Designing a nanobody against an ArnR1-like winged helix-turn-helix protein

The target is an ArnR1-like winged helix-turn-helix domain-containing protein from the archaeon Acidianus; the sequence here may be just one domain of it.

Target sequence: MSERKGKLSTIKIKIITFLCVGEASFKEIKDNVNLSTDSLKFHLADLQADGIVEITKKRYHLTKEGLLLCNEYSRTNVR

Starting nanobody (VHH): EVQLVESGGGLVQTGDSLRLSCAASGSTSGISRAAWFRQAPGKQRELVARVLSDGSTVYADFAKVRFTISRDTAKQTVYLQMSSLRPEDTAVYYCAVNAGRDHYWGQGTQVTVSS

In silico complex, binder last:
Amino acid sequence: MSERKGKLSTIKIKIITFLCVGEASFKEIKDNVNLSTDSLKFHLADLQADGIVEITKKRYHLTKEGLLLCNEYSRTNVR
Amino acid sequence: EVQLVESGGGLVQTGDSLRLSCAASGSTSGISRAAWFRQAPGKQRELVARVLSDGSTVYADFAKVRFTISRDTAKQTVYLQMSSLRPEDTAVYYCAVNAGRDHYWGQGTQVTVSS
């Protein structure tokens, strides 16, 4: 399994930055990123397969690798 | 026109306390989730603490004893109470919040702890 940082889609980046603040249920993510259920399932499955997110008791959270990506994509106006 | 307003940083001495504040001004939606991160010179940004929608909190190991994150739902403000500050706590502290469907990051507030 190999991730190329420059290939993450905008939608996956939005999911990662949302989860950077904290874990969330499927519905919380869906409401935040404004996706259909099927589209969100697809993206979350990809992120799980890439080792970026995990699910515990129906709540998604970033892995250690996901937190590193979160820090990278969590740019403020300063960057 | 939502802005994230951080305040409370400054220069303090070892052993002092500081309270950082973080609020999303101009938002009609409340802060649902929040986190504090910090970045010391030459280091990567690291998690300090987070508060989730149900009020539960998560802390980094270094923060569990000395720092407390809290949320004032009436003011839609998130706080980081820092106690027993040490020079190694010197960093720029960044707030990240979810409010409504949006996520925001502050520009950071400097905390400097002298010996």

The site centers on a target helix bearing T17, F18, C20 and V21, and the loop through G22 and E23 that follows it. Nearby lie D31 and, on another helix, S74. The nanobody meets this surface with its three binding loops, CDR1 to CDR3, and some framework. Both chains are numbered sequentially, without an antibody numbering scheme.

All structures and binding effects here are computed, so treat them as plausible guesses rather than measurements. Each variant is built on and compared with the template, the best design so far. Replacements are always in the nanobody.

What does R50→W + R101→E do to the starting design? In CDR2, R50 hydrogen-bonds to the backbone of target C20 and V21 and rests against V21 and G22. In CDR3, R101 bonds to the backbone of target D31. The pair is predicted to diminish binding, and no reliable complex emerges. Both replacements remove an arginine that bonds to backbone, so either could be responsible.

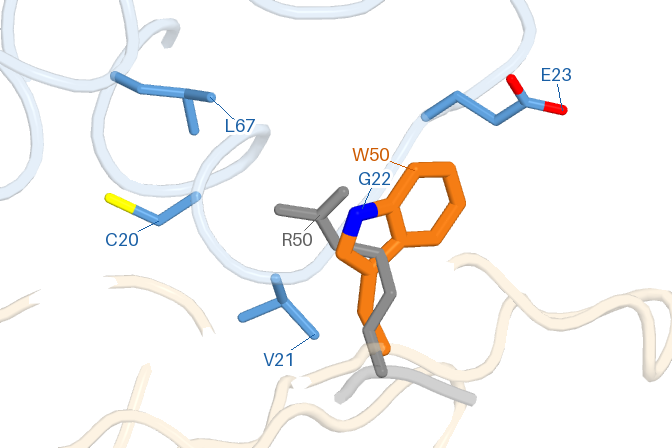
R50→W near target C20, V21, G22 and E23, with the old side chain in gray, the new one in orange and target residues in blue. The close-ups each come from a single predicted structure, whose polar contacts are dashed; the text goes by what most predictions agree on, which may be fewer bonds.

How does R50→F fare alone, at that same contact with target C20, V21 and G22? It is a poorer predicted binder, with no dependable placement on the target. Phenylalanine offers bulk but no side-chain hydrogen bond donor, which suggests that the exposed backbone here needs a polar partner.

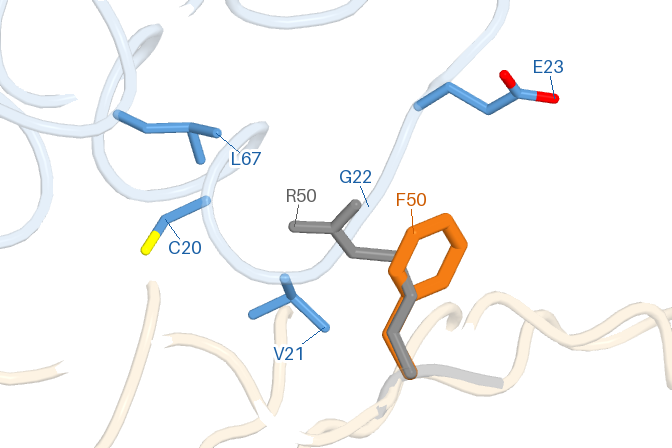
R50→F laid onto the template's pose, near target C20, V21, G22 and E23.

What about G100→K, at a CDR3 glycine that only grazes target N32? Predicted binding is essentially unchanged, and the template stays. The lysine also just brushes N32. Elsewhere, R50 gains a salt bridge with target E23 and W105 reaches target C70, while R33 loses its bond to the target's F18 backbone. These changes may offset one another.

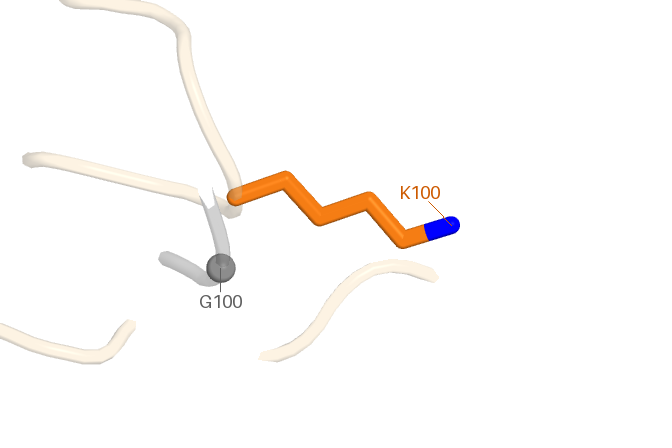
G100→K, with no target residue close enough to be drawn.

What follows from H103→T, where the CDR3 histidine leans on target T17? This replacement is predicted to boost binding and enters the template. Threonine keeps the T17 contact, while R101 gains a backbone hydrogen bond to target K14 and W105 meets target C70. The smaller side chain may let neighboring residues settle closer to the helix.

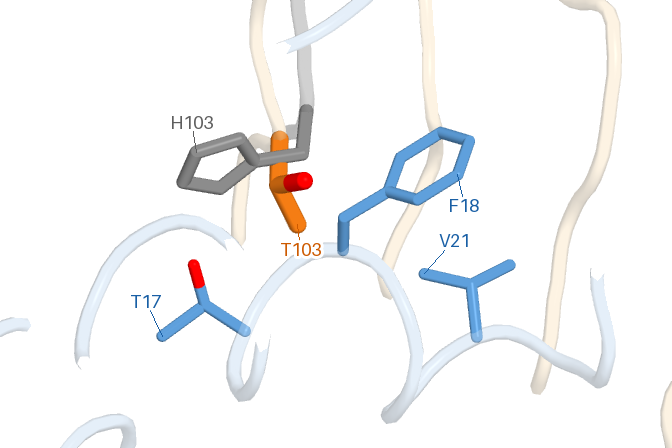
H103→T beside target T17, F18 and V21.

How does CDR3 respond to V97→D + N98→L? V97 lightly touches target V21, and N98 lies against F18 and V21. The variant is a much poorer predicted binder, and its position on the target is uncertain. A charge beside hydrophobic V21 could be costly, or leucine could fit badly where asparagine sat; the pair cannot separate these possibilities.

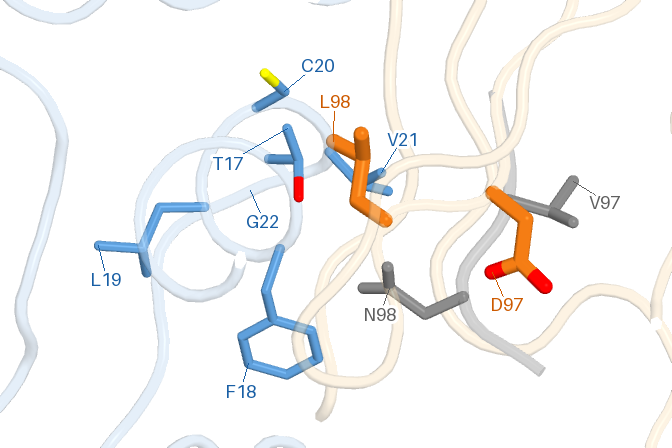
V97→D + N98→L laid onto the template's pose, near target T17, F18, C20 and V21.

What happens with N98→D + R101→I + T103→A? N98 contacts target F18 and V21, R101 makes backbone hydrogen bonds to K14 and N32 and touches N34, and T103 sits on T17. Together they are predicted to diminish binding sharply, leaving no trustworthy pose. Aspartate beside hydrophobic residues is one possible cause, but no single replacement can be blamed.

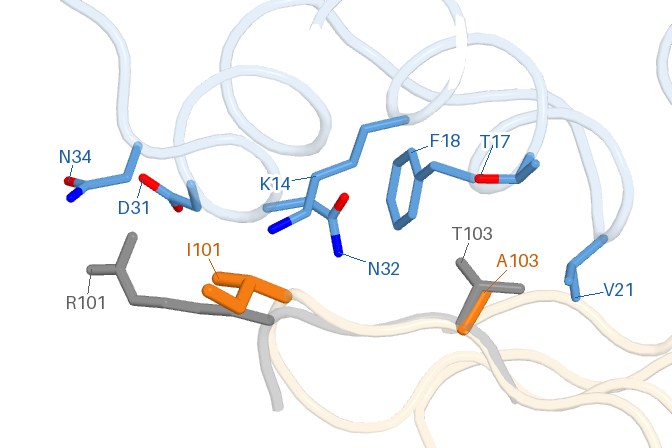
R101→I and T103→A laid onto the template's pose, near target K14, T17, F18 and N32.

Where does R50→L + S53→K lead in CDR2? R50 holds the backbone of target C20 and V21, while S53 just reaches E28. The result is a far poorer predicted binder that cannot be docked with confidence. Leucine, like phenylalanine, cannot replace arginine's hydrogen bonds, though the lysine may contribute too.

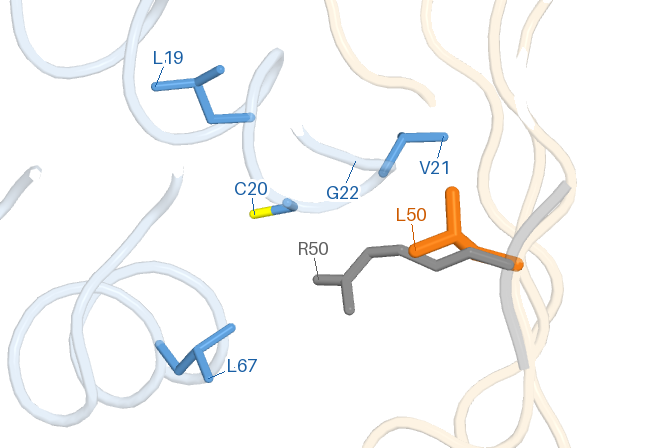
R50→L laid onto the template's pose, near target C20, V21 and G22.

What is the effect of G100→S + D102→T? G100 skims target N32, and D102 forms a salt bridge with target K14. Predicted binding stays about level, so the template is retained. S100 makes no lasting contact, T102 only brushes N32, and R101 loses its backbone bond to K14. The salt bridge therefore seems dispensable in this setting.

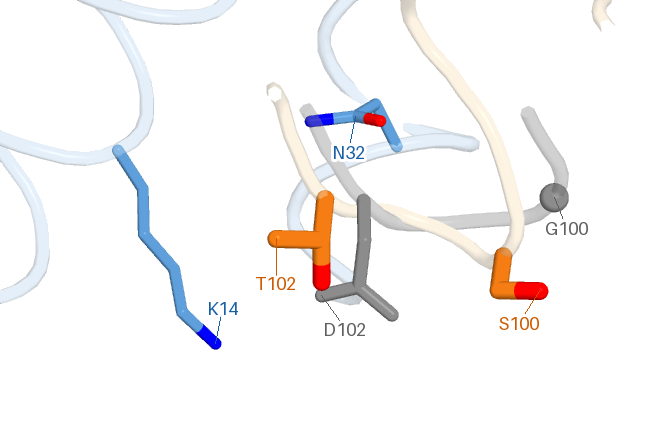
G100→S + D102→T near target K14 and N32.

How about R33→Q + V97→I + T103→I? In CDR1, R33 bonds to the backbone of target F18, G22 and E23 and lies against F18 and G22. V97 grazes target V21, and T103 contacts T17. The combination is predicted to diminish binding greatly, with no settled complex. Glutamine may be too short to reproduce arginine's network, although either isoleucine could also crowd the interface.

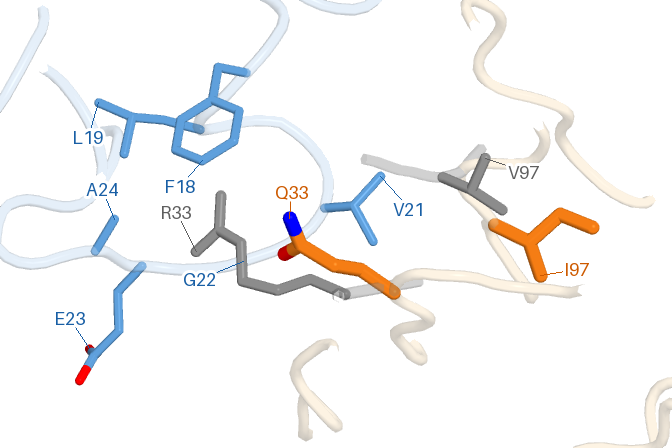
R33→Q and V97→I near target F18, V21, G22 and E23.

What does R101→I do by itself, given arginine's backbone bonds to target K14 and N32 and its contact with N34? It is a much better predicted binder and becomes the template. Isoleucine nestles among target K14, F18, N32 and V33. T103 gains a hydrogen bond to the F18 backbone, while framework R45 loses contact with target N71. A compact hydrophobic side chain probably suits the patch formed by F18, V33 and the carbon chain of K14. The earlier triple containing R101→I thus likely suffered from its other replacements.

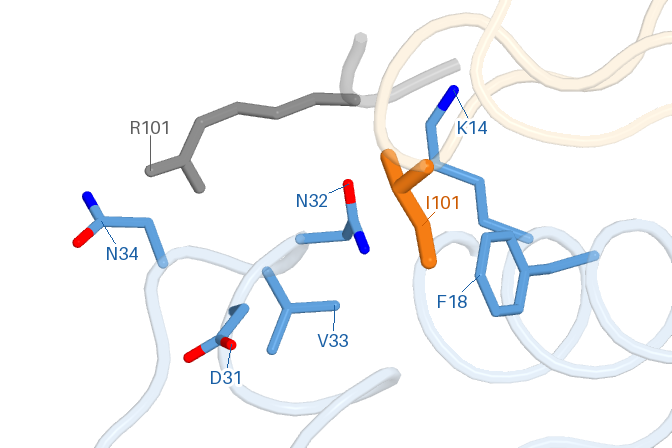
R101→I among target K14, F18, N32 and V33.

What comes of G30→S + A99→I + G100→K? Neither G30 in CDR1 nor A99 in CDR3 contacts the target consistently, and G100 only skims F18 and N32. The trio is predicted to boost binding, and all three are carried forward. S30 and I99 make no regular contact, while K100 lightly touches target F18, D31 and N32. I101 exchanges its close fit against N32 for a backbone-to-backbone hydrogen bond with it. A subtle change in loop shape may be responsible, but no one replacement earns the credit.

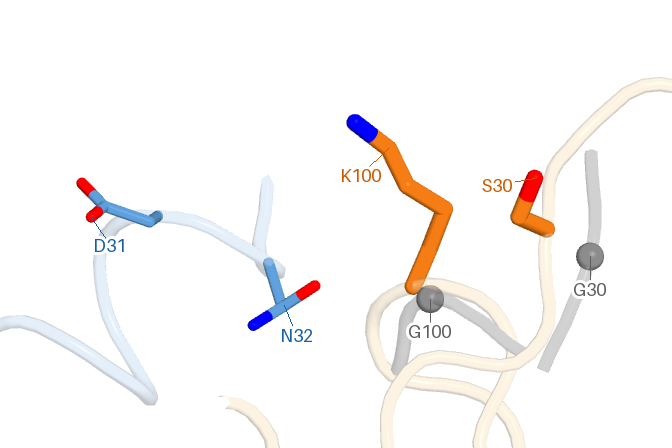
G30→S and G100→K, with target D31 and N32.

Does S32→N matter, at a CDR1 serine with no regular target contact? Predicted binding hardly moves, and the template keeps serine. The new asparagine does hydrogen-bond to the target's own N32. An exposed bond like this may simply replace one with water, for little net gain.

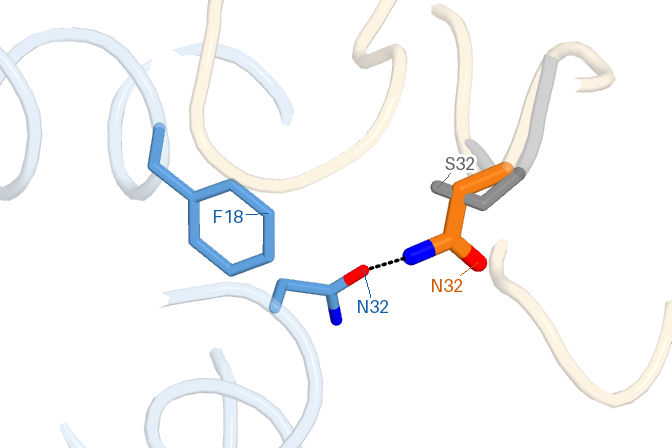
Nanobody S32→N near target F18 and N32.

What about S29→Y + V58→T, in CDR1 and CDR2, where neither residue consistently touches the target? This variant is a better predicted binder and takes over as the template. Neither new residue makes a lasting contact, although K100 gains a hydrogen bond to the backbone of target D31. The effect seems indirect, and the contacts do not explain how it arises.

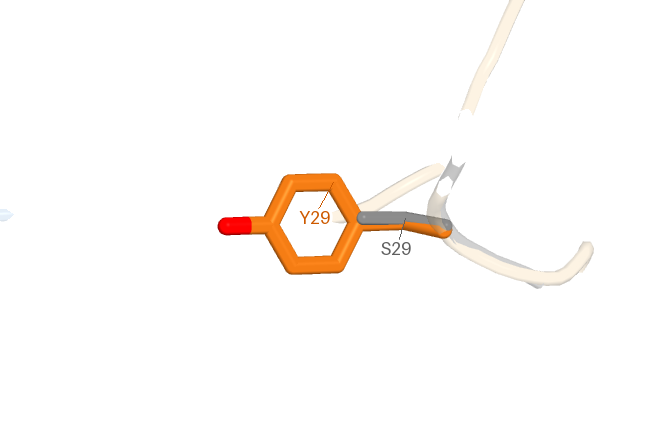
S29→Y, with no target residue close enough to be drawn.

How does I99→P + K100→G + I101→R play out? I99 has no regular contact, and K100 bonds to the target's D31 backbone and rests on N32. I101 fills the patch around target K14, F18, N32 and V33 and bonds to the N32 backbone. The replacements are predicted to diminish binding severely, and the nanobody shifts. P99 and G100 make no lasting contact, and R101 has only a backbone bond to N32. R33 loses its bonds to target G22 and E23 and comes near the like charge of target R59, while S53 lets go of E28. New contacts from R45 to target N71 and L52 to E23 evidently do not compensate. Losing isoleucine probably matters, given its effect alone, and proline may distort the loop.

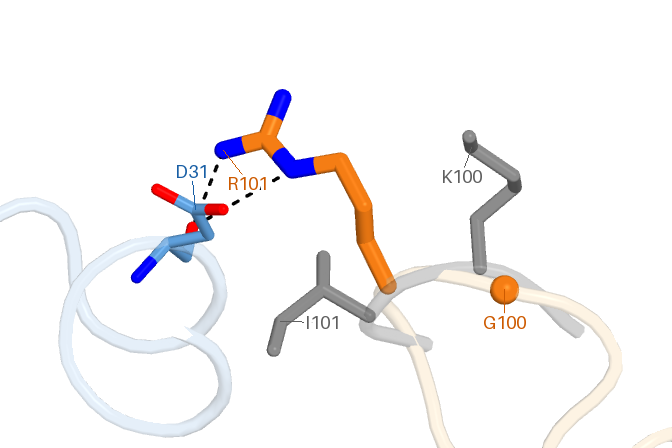
K100→G and I101→R near target D31, with the template laid onto the new pose.

What results from A34→G + K100→G + T103→A? In CDR1, A34 grazes target V21. K100 engages target D31 and N32, and T103 lies on T17 while bonding to the backbone of T17 and F18. This is a far poorer predicted binder. G34 still grazes V21, G100 only skims F18 and N32, and A103 touches T17 without the hydrogen bonds. I101 also loses its backbone bond to N32, and R45 its bond to target S74. Loss of the threonine hydroxyl and looser, glycine-rich loops are plausible causes.

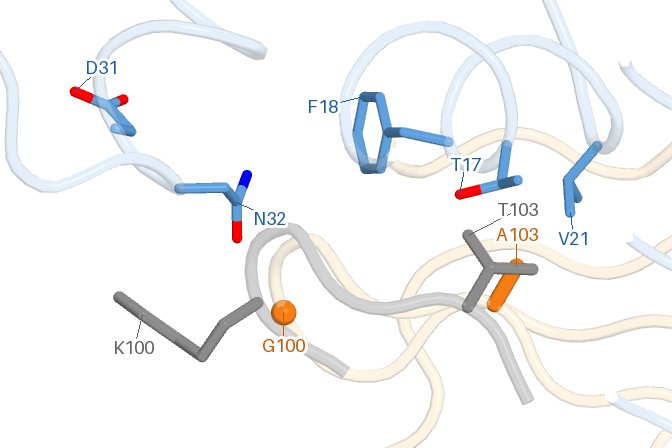
K100→G and T103→A near target T17, F18, D31 and N32.

How does R50→L + S53→D compare? In this template, R50 bonds to the backbone of target V21 and contacts V21 and G22, while S53 hydrogen-bonds to E28. The pair is predicted to diminish binding substantially. L50 keeps only the V21 contact, and D53 has no steady partner. R33 loses a salt bridge with target E28, A35 leaves V21, and W105 takes over from R45 in bonding to S74. Leucine again lacks a side-chain donor, and aspartate is probably repelled by E28.

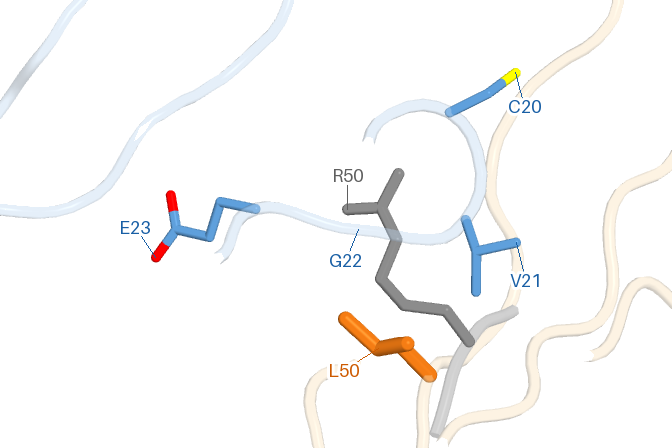
R50→L near target C20, V21, G22 and E23.

What does R33→E + N98→K bring? R33 lies against target F18 and G22, bonds to the backbone of G22 and E23, and forms a salt bridge with E28. N98 contacts target F18 and V21. The variant is a much poorer predicted binder, with no credible pose. Glutamate likely clashes in charge with E23 and E28, and lysine may bury a charge against hydrophobic residues, but their effects are not separated.

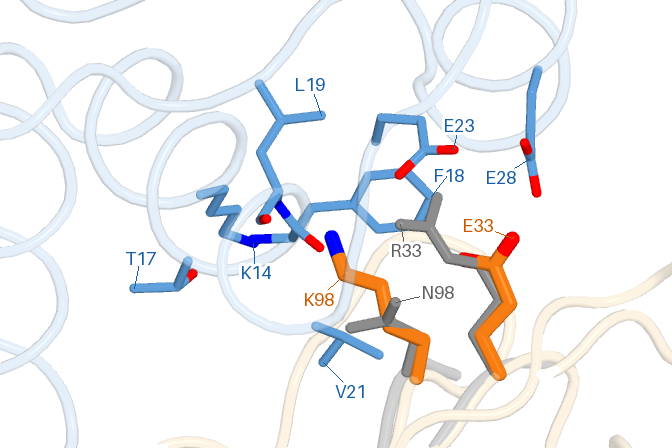
R33→E + N98→K laid onto the template's pose, near target F18, V21, E23 and E28.

The best design overall carries S29→Y + G30→S + V58→T + A99→I + G100→K + R101→I + H103→T. It is a far better predicted binder than the start, and its interface is modelled with confidence.

Final nanobody: EVQLVESGGGLVQTGDSLRLSCAASGSTYSISRAAWFRQAPGKQRELVARVLSDGSTTYADFAKVRFTISRDTAKQTVYLQMSSLRPEDTAVYYCAVNIKIDTYWGQGTQVTVSS

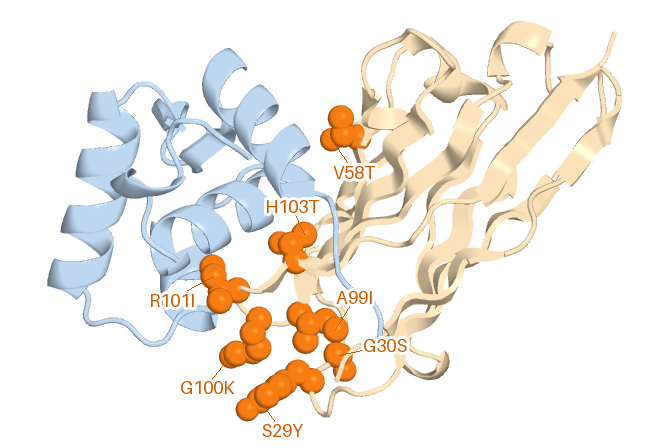
The whole final complex, with the target in pale blue, the nanobody in pale orange and side chains that differ from the start as orange spheres.

For this target, the predictions favor a binder that covers the hydrophobic face around F18 and V21 and supplies hydrogen bonds to the neighboring backbone. The clearest gains come from nanobody position 101, where isoleucine fits against target F18 and V33, and position 103, where small, polar threonine meets T17 and F18. Arginine is favored at 50, for the target's V21 backbone, and at 33, for its G22 and E23 backbone and acidic E28. Asparagine at 98 is worth keeping, though it, like R33, was only replaced in combinations.

Supporting contacts come from S53 to target E28, K100 to D31 and N32, and A35 to V21, with framework F37, R45 and W105 spanning target C20, C70 and S74. The predictions argue against hydrophobic residues at 50 and, less directly, against acids facing target E28, charges at 97 or 98, and alanine at 103. Polar contacts at the rim, such as those from positions 32 and 102, appear to count for little.